# Side-chain recognition between a minibinder and a bacterial Panacea domain

The starting design was a 77-residue minibinder that laid its second helix across a largely helical face of the target, a bacterial antitoxin SocA-like Panacea domain-containing protein.

Target sequence: MENNLSVFDVANWFLRQESMSDKKLQKLCYYAYAWGMALLNRPLISDSKFEAWAHGPVSPELYKECKEYGWTDIPQDKFTNAKSIEDKSIVDLLESVWATYGDRNADELEALTHRETPWRTARTGVMPGERSNKQLDDKIMHDFYLGIYNGD

Starting design: MDVDALTPEEIIVLYNELLAGRAAGADSPAFKDLLERVADKFAENRHRAFVRKLRELMRERRARGETPEDEALLALP

Backbone model:
């Protein structure tokens, strides 16, 4: 079973669905991580933490590899050395993220993360548009998204 | 405007229009209030969609006779 994934394994999974901008890819990877915290009760991604950047949650490690594309789409084969994700529970999680958020554009996803407790709490004391690299808190992600899951 | 009367599809259309308006500089109190209410409904709709999809996938896996071990990785506290 795949218990410790790289952010690049998750990013590759989404890029295999379609080419997309860094901004969109970051938000999809964020939602996979955040829902994973709630539903797997452990970090899905072991090699990165999401930071509360002005335009929503960002993995700095993923950004470093994707920044060369600027605002253009990242090719589907960018991370060819990433591991295949075969754990059925993780695949169900990723498919649910894709089905829910994958047809939304990057600006819609940014706006969505701006309304949610994990990003907003990490931005406490930070002016709108101001640069920040404060990390989003895993427990806050767990509690926020689990509350949504159970409150249906 | 009663955003609770709008379908999820209507919310998406309206939300995109409001986001475009904000990018173009709209900022009146009435505009901000409407954007806030539509954004809340959009978020609710996305959250419900995620939960429904995940439960659908889990139900389909059980219908295929998959073992309880596959479900053990979705631990809930």
């Amino acid at each position: 079973m795949e218990n410790n994934l790289s952010v690049f394994d998750v990013a590759n999974w989404f890029l295999r669905q379609e080419s997309m901008s860094d901004k969109k890819l970051q938000k999809l990877c964020y939602y996979a991580y955040a829902w994973g915290m709630a539903l797997l009760n452990r970090p899905l991604i072991s090699d990165s933490k999401f930071e509360a950047w002005a335009h929503g949650p960002v993995s700095p490690e993923l950004y470093k590899e994707c920044k060369e594309y600027g605002w253009t789409d990242i090719p589907q084969d960018k991370f060819t050395n990433a591991k295949s994700i075969e754990d059925k529970s993780i695949v169900d999680l990723l498919e649910s993220v894709w089905a829910t958020y994958g047809d939304r554009n990057a600006d819609e996803l940014e706006a969505l993360t701006h309304r949610e407790t994990p990003w907003r709490t990490a931005r406490t004391g930070v002016m709108p548009g101001e640069r920040s690299n404060k990390q989003l808190d895993d427990k806050i992600m767990h509690d926020f998204y689990l509350g949504i899951y159970n409150g249906d | 405007m009663d955003v609770d009367a709008l379908t999820p599809e209507e919310i998406i259309v309206l939300y995109n229009e409001l986001l475009a308006g904000r990018a173009a500089g709209a900022d009146s109190p009435a505009f901000k209030d409407l954007l806030e209410r539509v954004a809340d409904k959009f978020a609710e709709n996305r959250h419900r969609a995620f939960v429904r999809k995940l439960r659908e996938l889990m139900r389909e896996r059980r219908a295929r006779g998959e073992t309880p071990e596959d479900e053990a990785l979705l631990a809930l506290p």

At the centre, binder Phe50 sat among target Trp35, Leu39, Val97 and their neighbours. On one side, binder Glu36 and Asp40 formed salt bridges with target Arg115; on the other, binder Arg61 paired with target Asp92. The binder's first helix reached target Arg104 and Glu108, while its C-terminal loop lay against target Lys88, Ser89 and Tyr149.

All structures and binding outcomes here were predicted by a model, not measured. Each design was compared with its parent, the best design up to that point.

## 1. Lys53Asn

The model suggested that Lys53Asn left recognition of the target essentially unchanged. On the second helix, lysine had rested against target Ser96 and Ala99, whereas asparagine hydrogen-bonded to target Thr100. The backbone hydrogen bond involving binder Phe50 moved from target Thr100 to Ser96. These exchanges apparently balanced out, and lysine was retained.

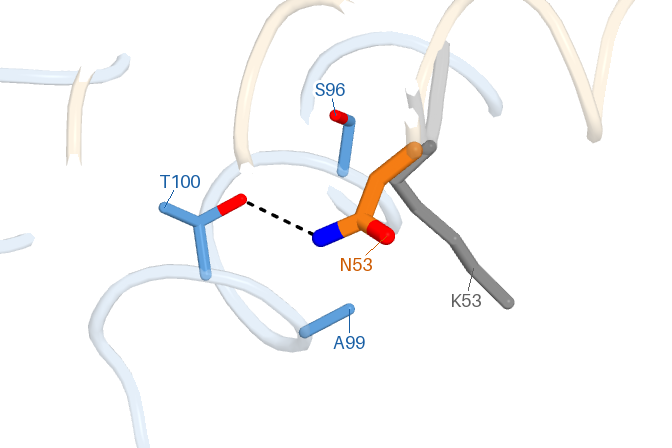
Lys53Asn beside target Ser96, Ala99 and Thr100, with the old side chain in gray, the new one in orange and target residues in blue. Each close-up shows one of several predicted models, with close polar atoms joined by dashes; the text goes by what most predictions agree on, which may be fewer bonds.

## 2. Ile12Gln

For Ile12Gln, the predicted consequence was a large loss in complex formation. Isoleucine, on the first helix, had packed against target Arg104. The variant could not be placed reliably on the target, so its contacts offered no explanation for the size of the loss. The parent stood.

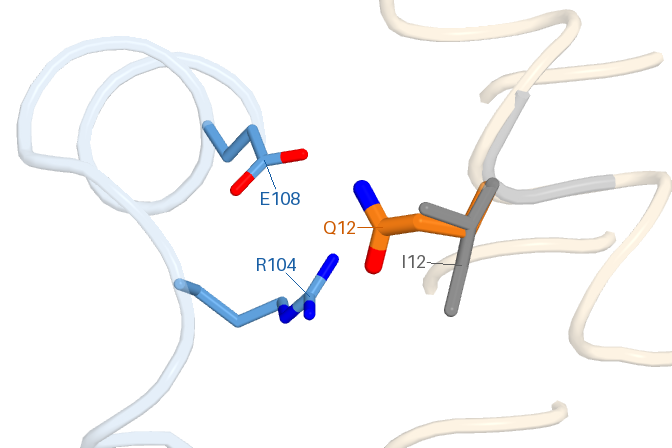
Ile12Gln near target Arg104 and Glu108, with the variant superimposed on the parent's pose.

## 3. Glu71Asn

As a result of Glu71Asn, predicted affinity increased. Glutamate in the binder's C-terminal loop had made no lasting contact, but asparagine lay against target Lys88 and Ser89 and hydrogen-bonded to Asp92. Binder Met58 and Leu73 also gained contact with that aspartate. A neutral amide can donate a hydrogen bond to a carboxylate that would repel glutamate, which probably helped the loop settle. This design became the parent.

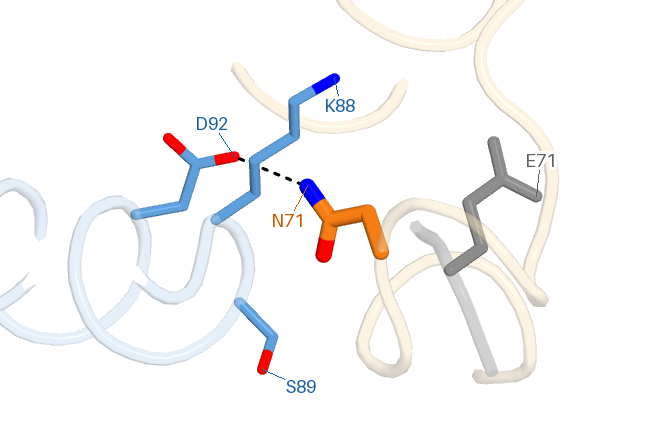
Glu71Asn with target Lys88, Ser89 and Asp92.

## 4. Arg55Tyr

The computed ranking placed Arg55Tyr far below the parent. From the second helix, arginine had both leaned on target Tyr149 and hydrogen-bonded to its backbone. No dependable binding geometry emerged for the variant. A rigid phenol may have been unable to reproduce the reach and hydrogen bonding of arginine, which was kept.

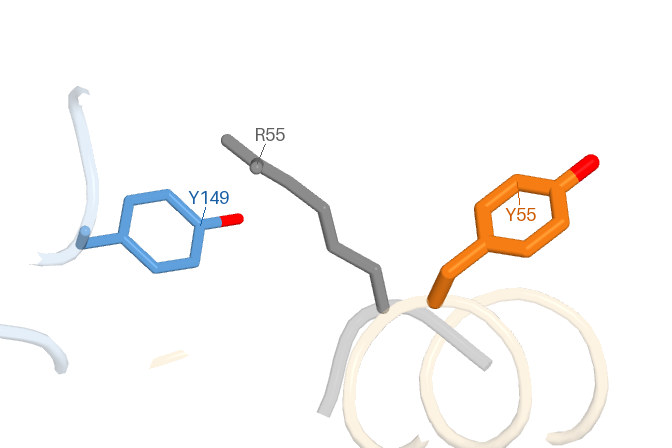
Arg55Tyr near target Tyr149, with the variant overlaid on the parent's pose.

## 5. Leu73Glu

The modelled grip of the Leu73Glu variant loosened sharply. Leucine in the loop had nestled among target Leu40, Ser89, Asp92 and Leu93. Glutamate instead hydrogen-bonded to target Asn3 and formed a salt bridge with target Arg42, while binder Asn71 lost contact with target Ser89. The new polar interactions seemingly could not repay the cost of vacating a partly hydrophobic site. The mutation was dropped.

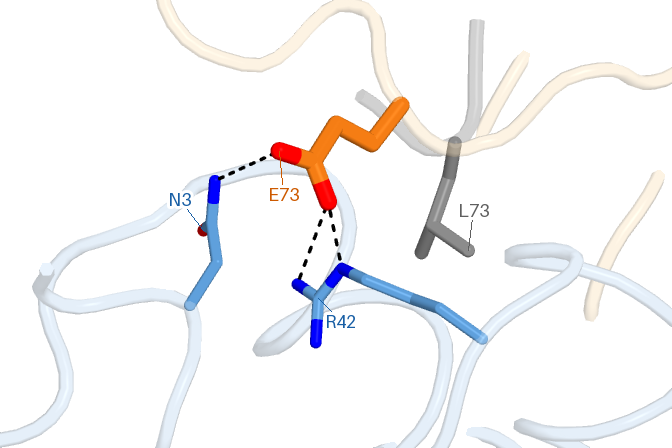
Leu73Glu with target Asn3 and Arg42, the parent binder overlaid on the variant's pose.

## 6. Tyr15Trp and Asn16Lys

According to the model, Tyr15Trp and Asn16Lys together had little effect on recognition. On the first helix, tryptophan kept tyrosine's contact with target Ala111 and extended to Glu108. Lysine replaced asparagine's hydrogen bond to target Glu108 with a salt bridge, but brought positive charge near target Arg104. Elsewhere, binder Glu36 lost its salt bridge to target Arg115. Gains and costs may have cancelled, and neither mutation was kept.

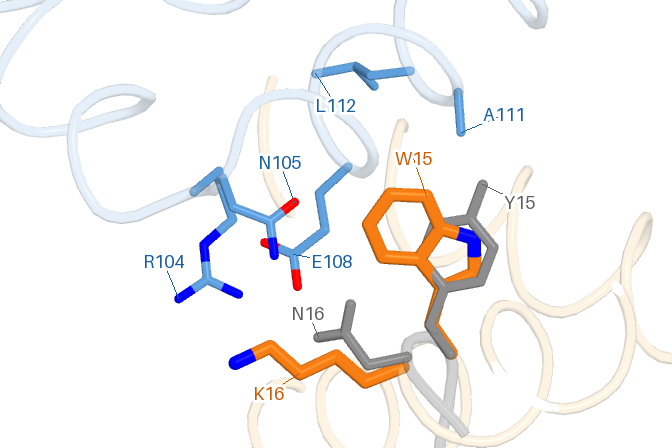
Tyr15Trp and Asn16Lys with target Arg104, Asn105, Glu108, Ala111 and Leu112.

## 7. His47Gln

His47Gln brought a predicted gain in complex formation. Both side chains at this second-helix position hydrogen-bonded to target Glu116 and touched target Ile148, so the direct contacts did not explain the difference. A small adjustment of the helix may have contributed: binder Phe42, Ala43 and Val51 gained contact with target Glu108, Arg115 and Trp35, respectively, although binder Asn16 lost its hydrogen bond. Gln47 was carried forward alongside Asn71.

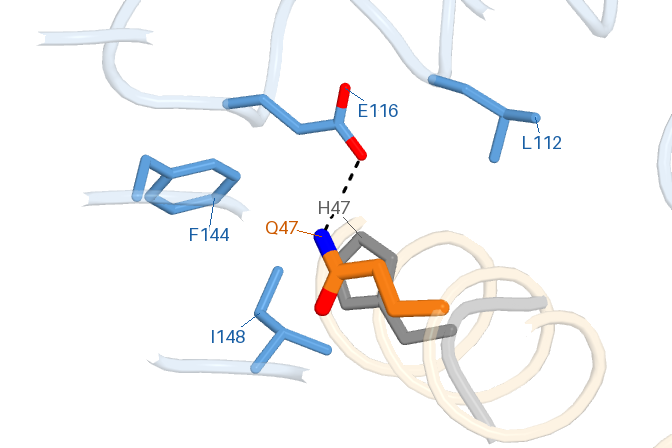
His47Gln with target Leu112, Glu116, Phe144 and Ile148.

## 8. Gln47Ile

With Gln47Ile, computed affinity fell steeply. Isoleucine packed against target Phe144 and Ile148 but could not supply glutamine's hydrogen bond to target Glu116. Despite its hydrophobic neighbours, this position appeared to need a polar partner for that carboxylate. Branching at isoleucine's beta carbon may also have suited the helix less well. Glutamine stayed.

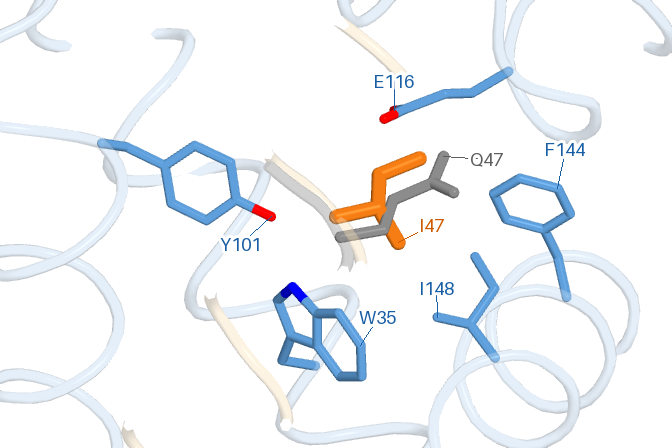
Gln47Ile with target Trp35, Tyr101, Glu116, Phe144 and Ile148.

## 9. Asp70Leu

Asp70Leu ranked far beneath the parent in the predictions. The loop aspartate had only grazed target Lys88, and the variant had no reliable placement, so the contacts left the loss unexplained. Aspartate might have supported the loop's shape or provided favorable charge near the lysine. It was retained.

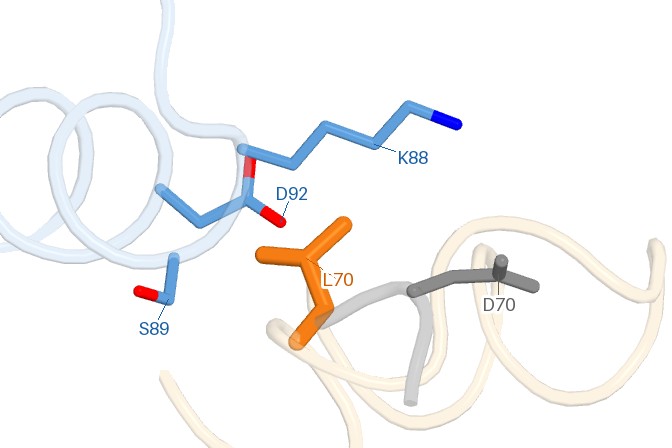
Asp70Leu near target Lys88, Ser89 and Asp92, with the variant set onto the parent's pose.

## 10. Lys53His

The predicted grip of the Lys53His variant neither tightened nor loosened appreciably. In this parent, lysine lay against target Ala99 and Thr100. Histidine kept the alanine contact and hydrogen-bonded to target Ser96, while the salt bridge from binder Glu36 to target Arg115 lapsed. As with asparagine earlier, one modest set of contacts seemed to substitute for another. The parent was unchanged.

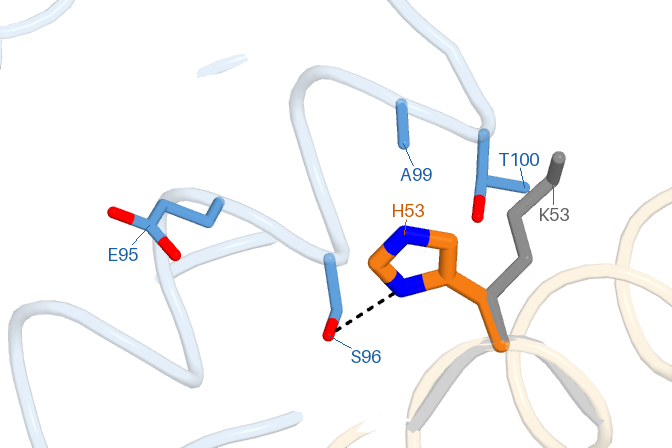
Lys53His with target Glu95, Ser96, Ala99 and Thr100.

## 11. Leu54Pro and Arg55Gln

The model indicated that Leu54Pro with Arg55Gln severely hindered recognition. Leucine had contacted target Ser96, and arginine had held target Tyr149; the variant yielded no trustworthy arrangement. Proline lacks a backbone amide hydrogen and could have distorted the second helix, while glutamine has less reach than arginine. Either or both could have been responsible, and both were discarded.

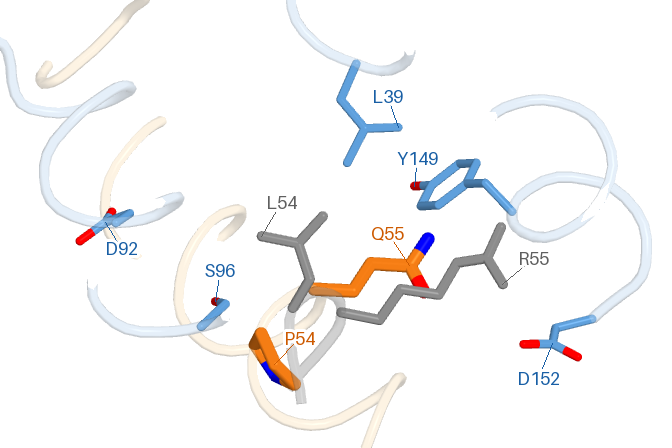
Leu54Pro and Arg55Gln near target Asp92, Ser96 and Tyr149, with the variant superimposed on the parent's pose.

## 12. Asn16Gly and Asn71Asp

Following Asn16Gly and Asn71Asp, expected affinity decreased greatly. Binder Asn16 had only brushed target Glu108, and glycine made no persistent contact. In the loop, aspartate gave up asparagine's hydrogen bond to target Asp92, bonded to target Ser89 instead, and came close to the like charge of target Asp87. Returning an acid to this acidic region was a plausible cost, but glycine could also have destabilized the first helix. Neither was carried forward.

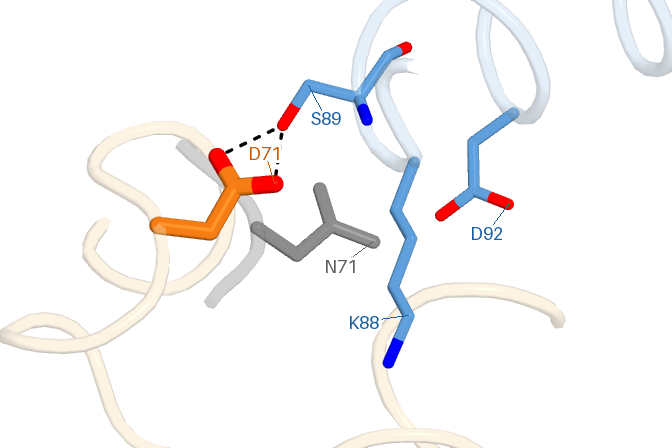
Asn71Asp with target Lys88, Ser89 and Asp92.

## 13. Glu36Tyr

The calculation put Glu36Tyr about level with the parent. On the second helix, glutamate's salt bridge to target Arg115 gave way to tyrosine packing against the same residue. Aromatic rings can sit favorably against arginine, and binder Asp40 still supplied a countercharge, which may explain the tolerance. Glutamate remained.

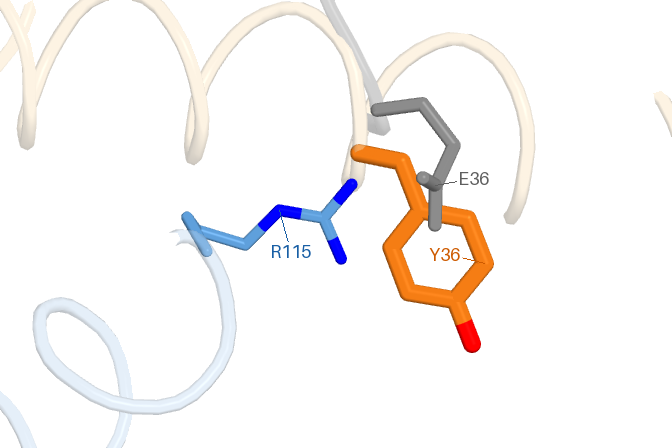
Glu36Tyr beside target Arg115.

## 14. Glu36Asp and Arg61Lys

With Glu36Asp and Arg61Lys, the modelled grip stayed much the same. Both second-helix mutations conserved charge. Aspartate still paired with target Arg115, while lysine kept arginine's salt bridge to target Asp92 but not that to Glu95. Complementary charge appeared to suffice here despite the altered shapes. The parent was retained.

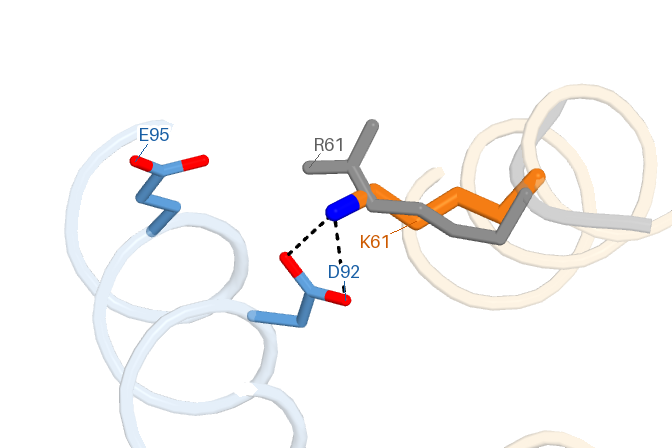
Arg61Lys with target Asp92 and Glu95.

## 15. Tyr15Leu and Arg46Met

The model suggested that Tyr15Leu with Arg46Met enhanced recognition. On the second helix, arginine had hydrogen-bonded to the backbone of target Thr100 and touched Leu112, but sat near the positive charge of target Arg104. Methionine fitted against target Thr100, Tyr101, Arg104 and Leu112 without that repulsion. Leucine only skimmed target Glu108 and Ala111, where tyrosine had packed on the alanine, and neighbouring binder Asn16 gained hydrogen bonds to target Asn105 and Glu108.

Exchanging charge repulsion for nonpolar packing was a plausible explanation, although neither mutation was tested alone. Both entered the parent.

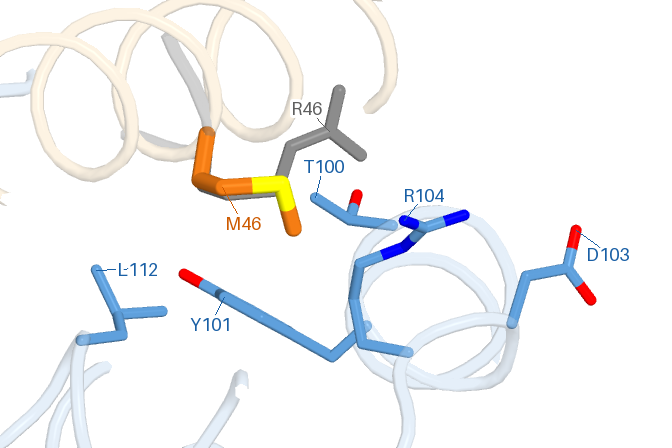
Arg46Met with target Thr100, Tyr101, Asp103, Arg104 and Leu112.

## 16. Ile12Ser and Pro77Arg

Ile12Ser and Pro77Arg made no clear difference to predicted complex formation. Serine replaced isoleucine's packing against target Arg104 with a hydrogen bond. At the C-terminus, arginine kept the backbone hydrogen bond to target Tyr149, lost proline's packing there and bonded to target Asn150. Unless the arginine masked a loss, binder position 12 could accept a small polar residue, so polarity alone was unlikely to explain the earlier glutamine result. Neither mutation was adopted.

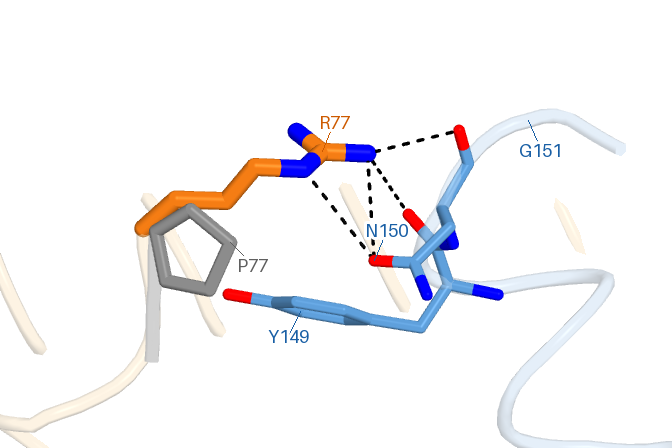
Pro77Arg with target Tyr149, Asn150 and Gly151.

## 17. Gln47His

After Gln47His, predicted affinity held roughly steady. The restored histidine kept the hydrogen bond to target Glu116 and the contact with Ile148, and also touched target Phe144. Glutamine's earlier advantage thus seemed to depend on the surrounding sequence, while hydrogen bonding was the feature both tolerated residues shared. Glutamine was left in place.

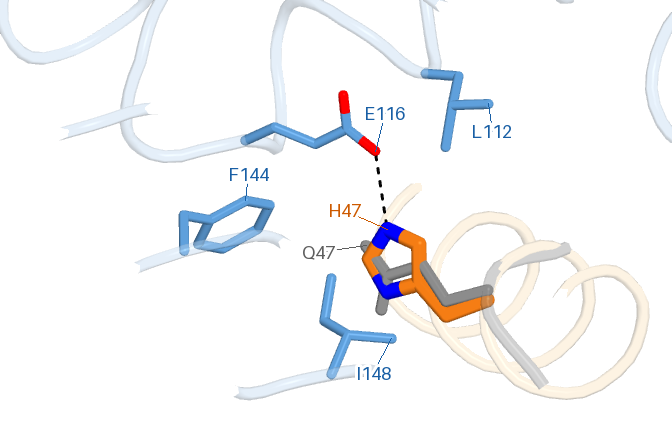
Gln47His with target Leu112, Glu116, Phe144 and Ile148.

## The resulting design

Design 15 was the best overall, carrying Tyr15Leu, Arg46Met, His47Gln and Glu71Asn. Its predicted binding ranked far above that of the start, and its interface was modelled with confidence.

Final sequence: MDVDALTPEEIIVLLNELLAGRAAGADSPAFKDLLERVADKFAENMQRAFVRKLRELMRERRARGETPEDNALLALP

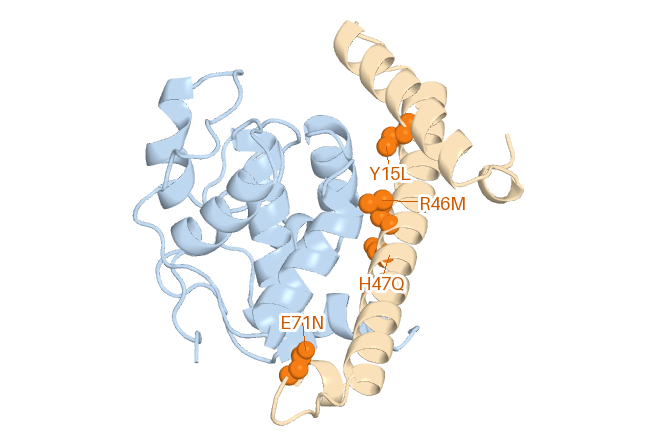
The whole final complex, with the target in pale blue, the binder in pale orange and the side chains that differ from the start as orange spheres.

## What the target asked of a binder

The predictions favored a nonpolar centre with well-placed hydrogen-bond donors around it. Binder Phe50, never varied, occupied the patch around target Trp35, Leu39 and Val97. Leucine at binder position 73 covered target Leu40 and Leu93, and uncharged Met46, introduced together with Leu15, suited the surface beside target Arg104. The preferred polar residues were glutamine or histidine at binder position 47 for target Glu116, arginine at 55 for the backbone of target Tyr149, and asparagine at 71 for target Asp92. Binder positions 36, 53 and 61 were more forgiving, although only positive residues were tried at 61.

The predictions disfavored an acid at binder position 73, loss of the hydrogen bond at 47, tyrosine at 55, glutamine at 12, and leucine in place of Asp70, however slight that aspartate's contact. With less certainty, because they came in pairs, they also argued against proline at 54, glutamine at 55, glycine at 16 and aspartate at 71.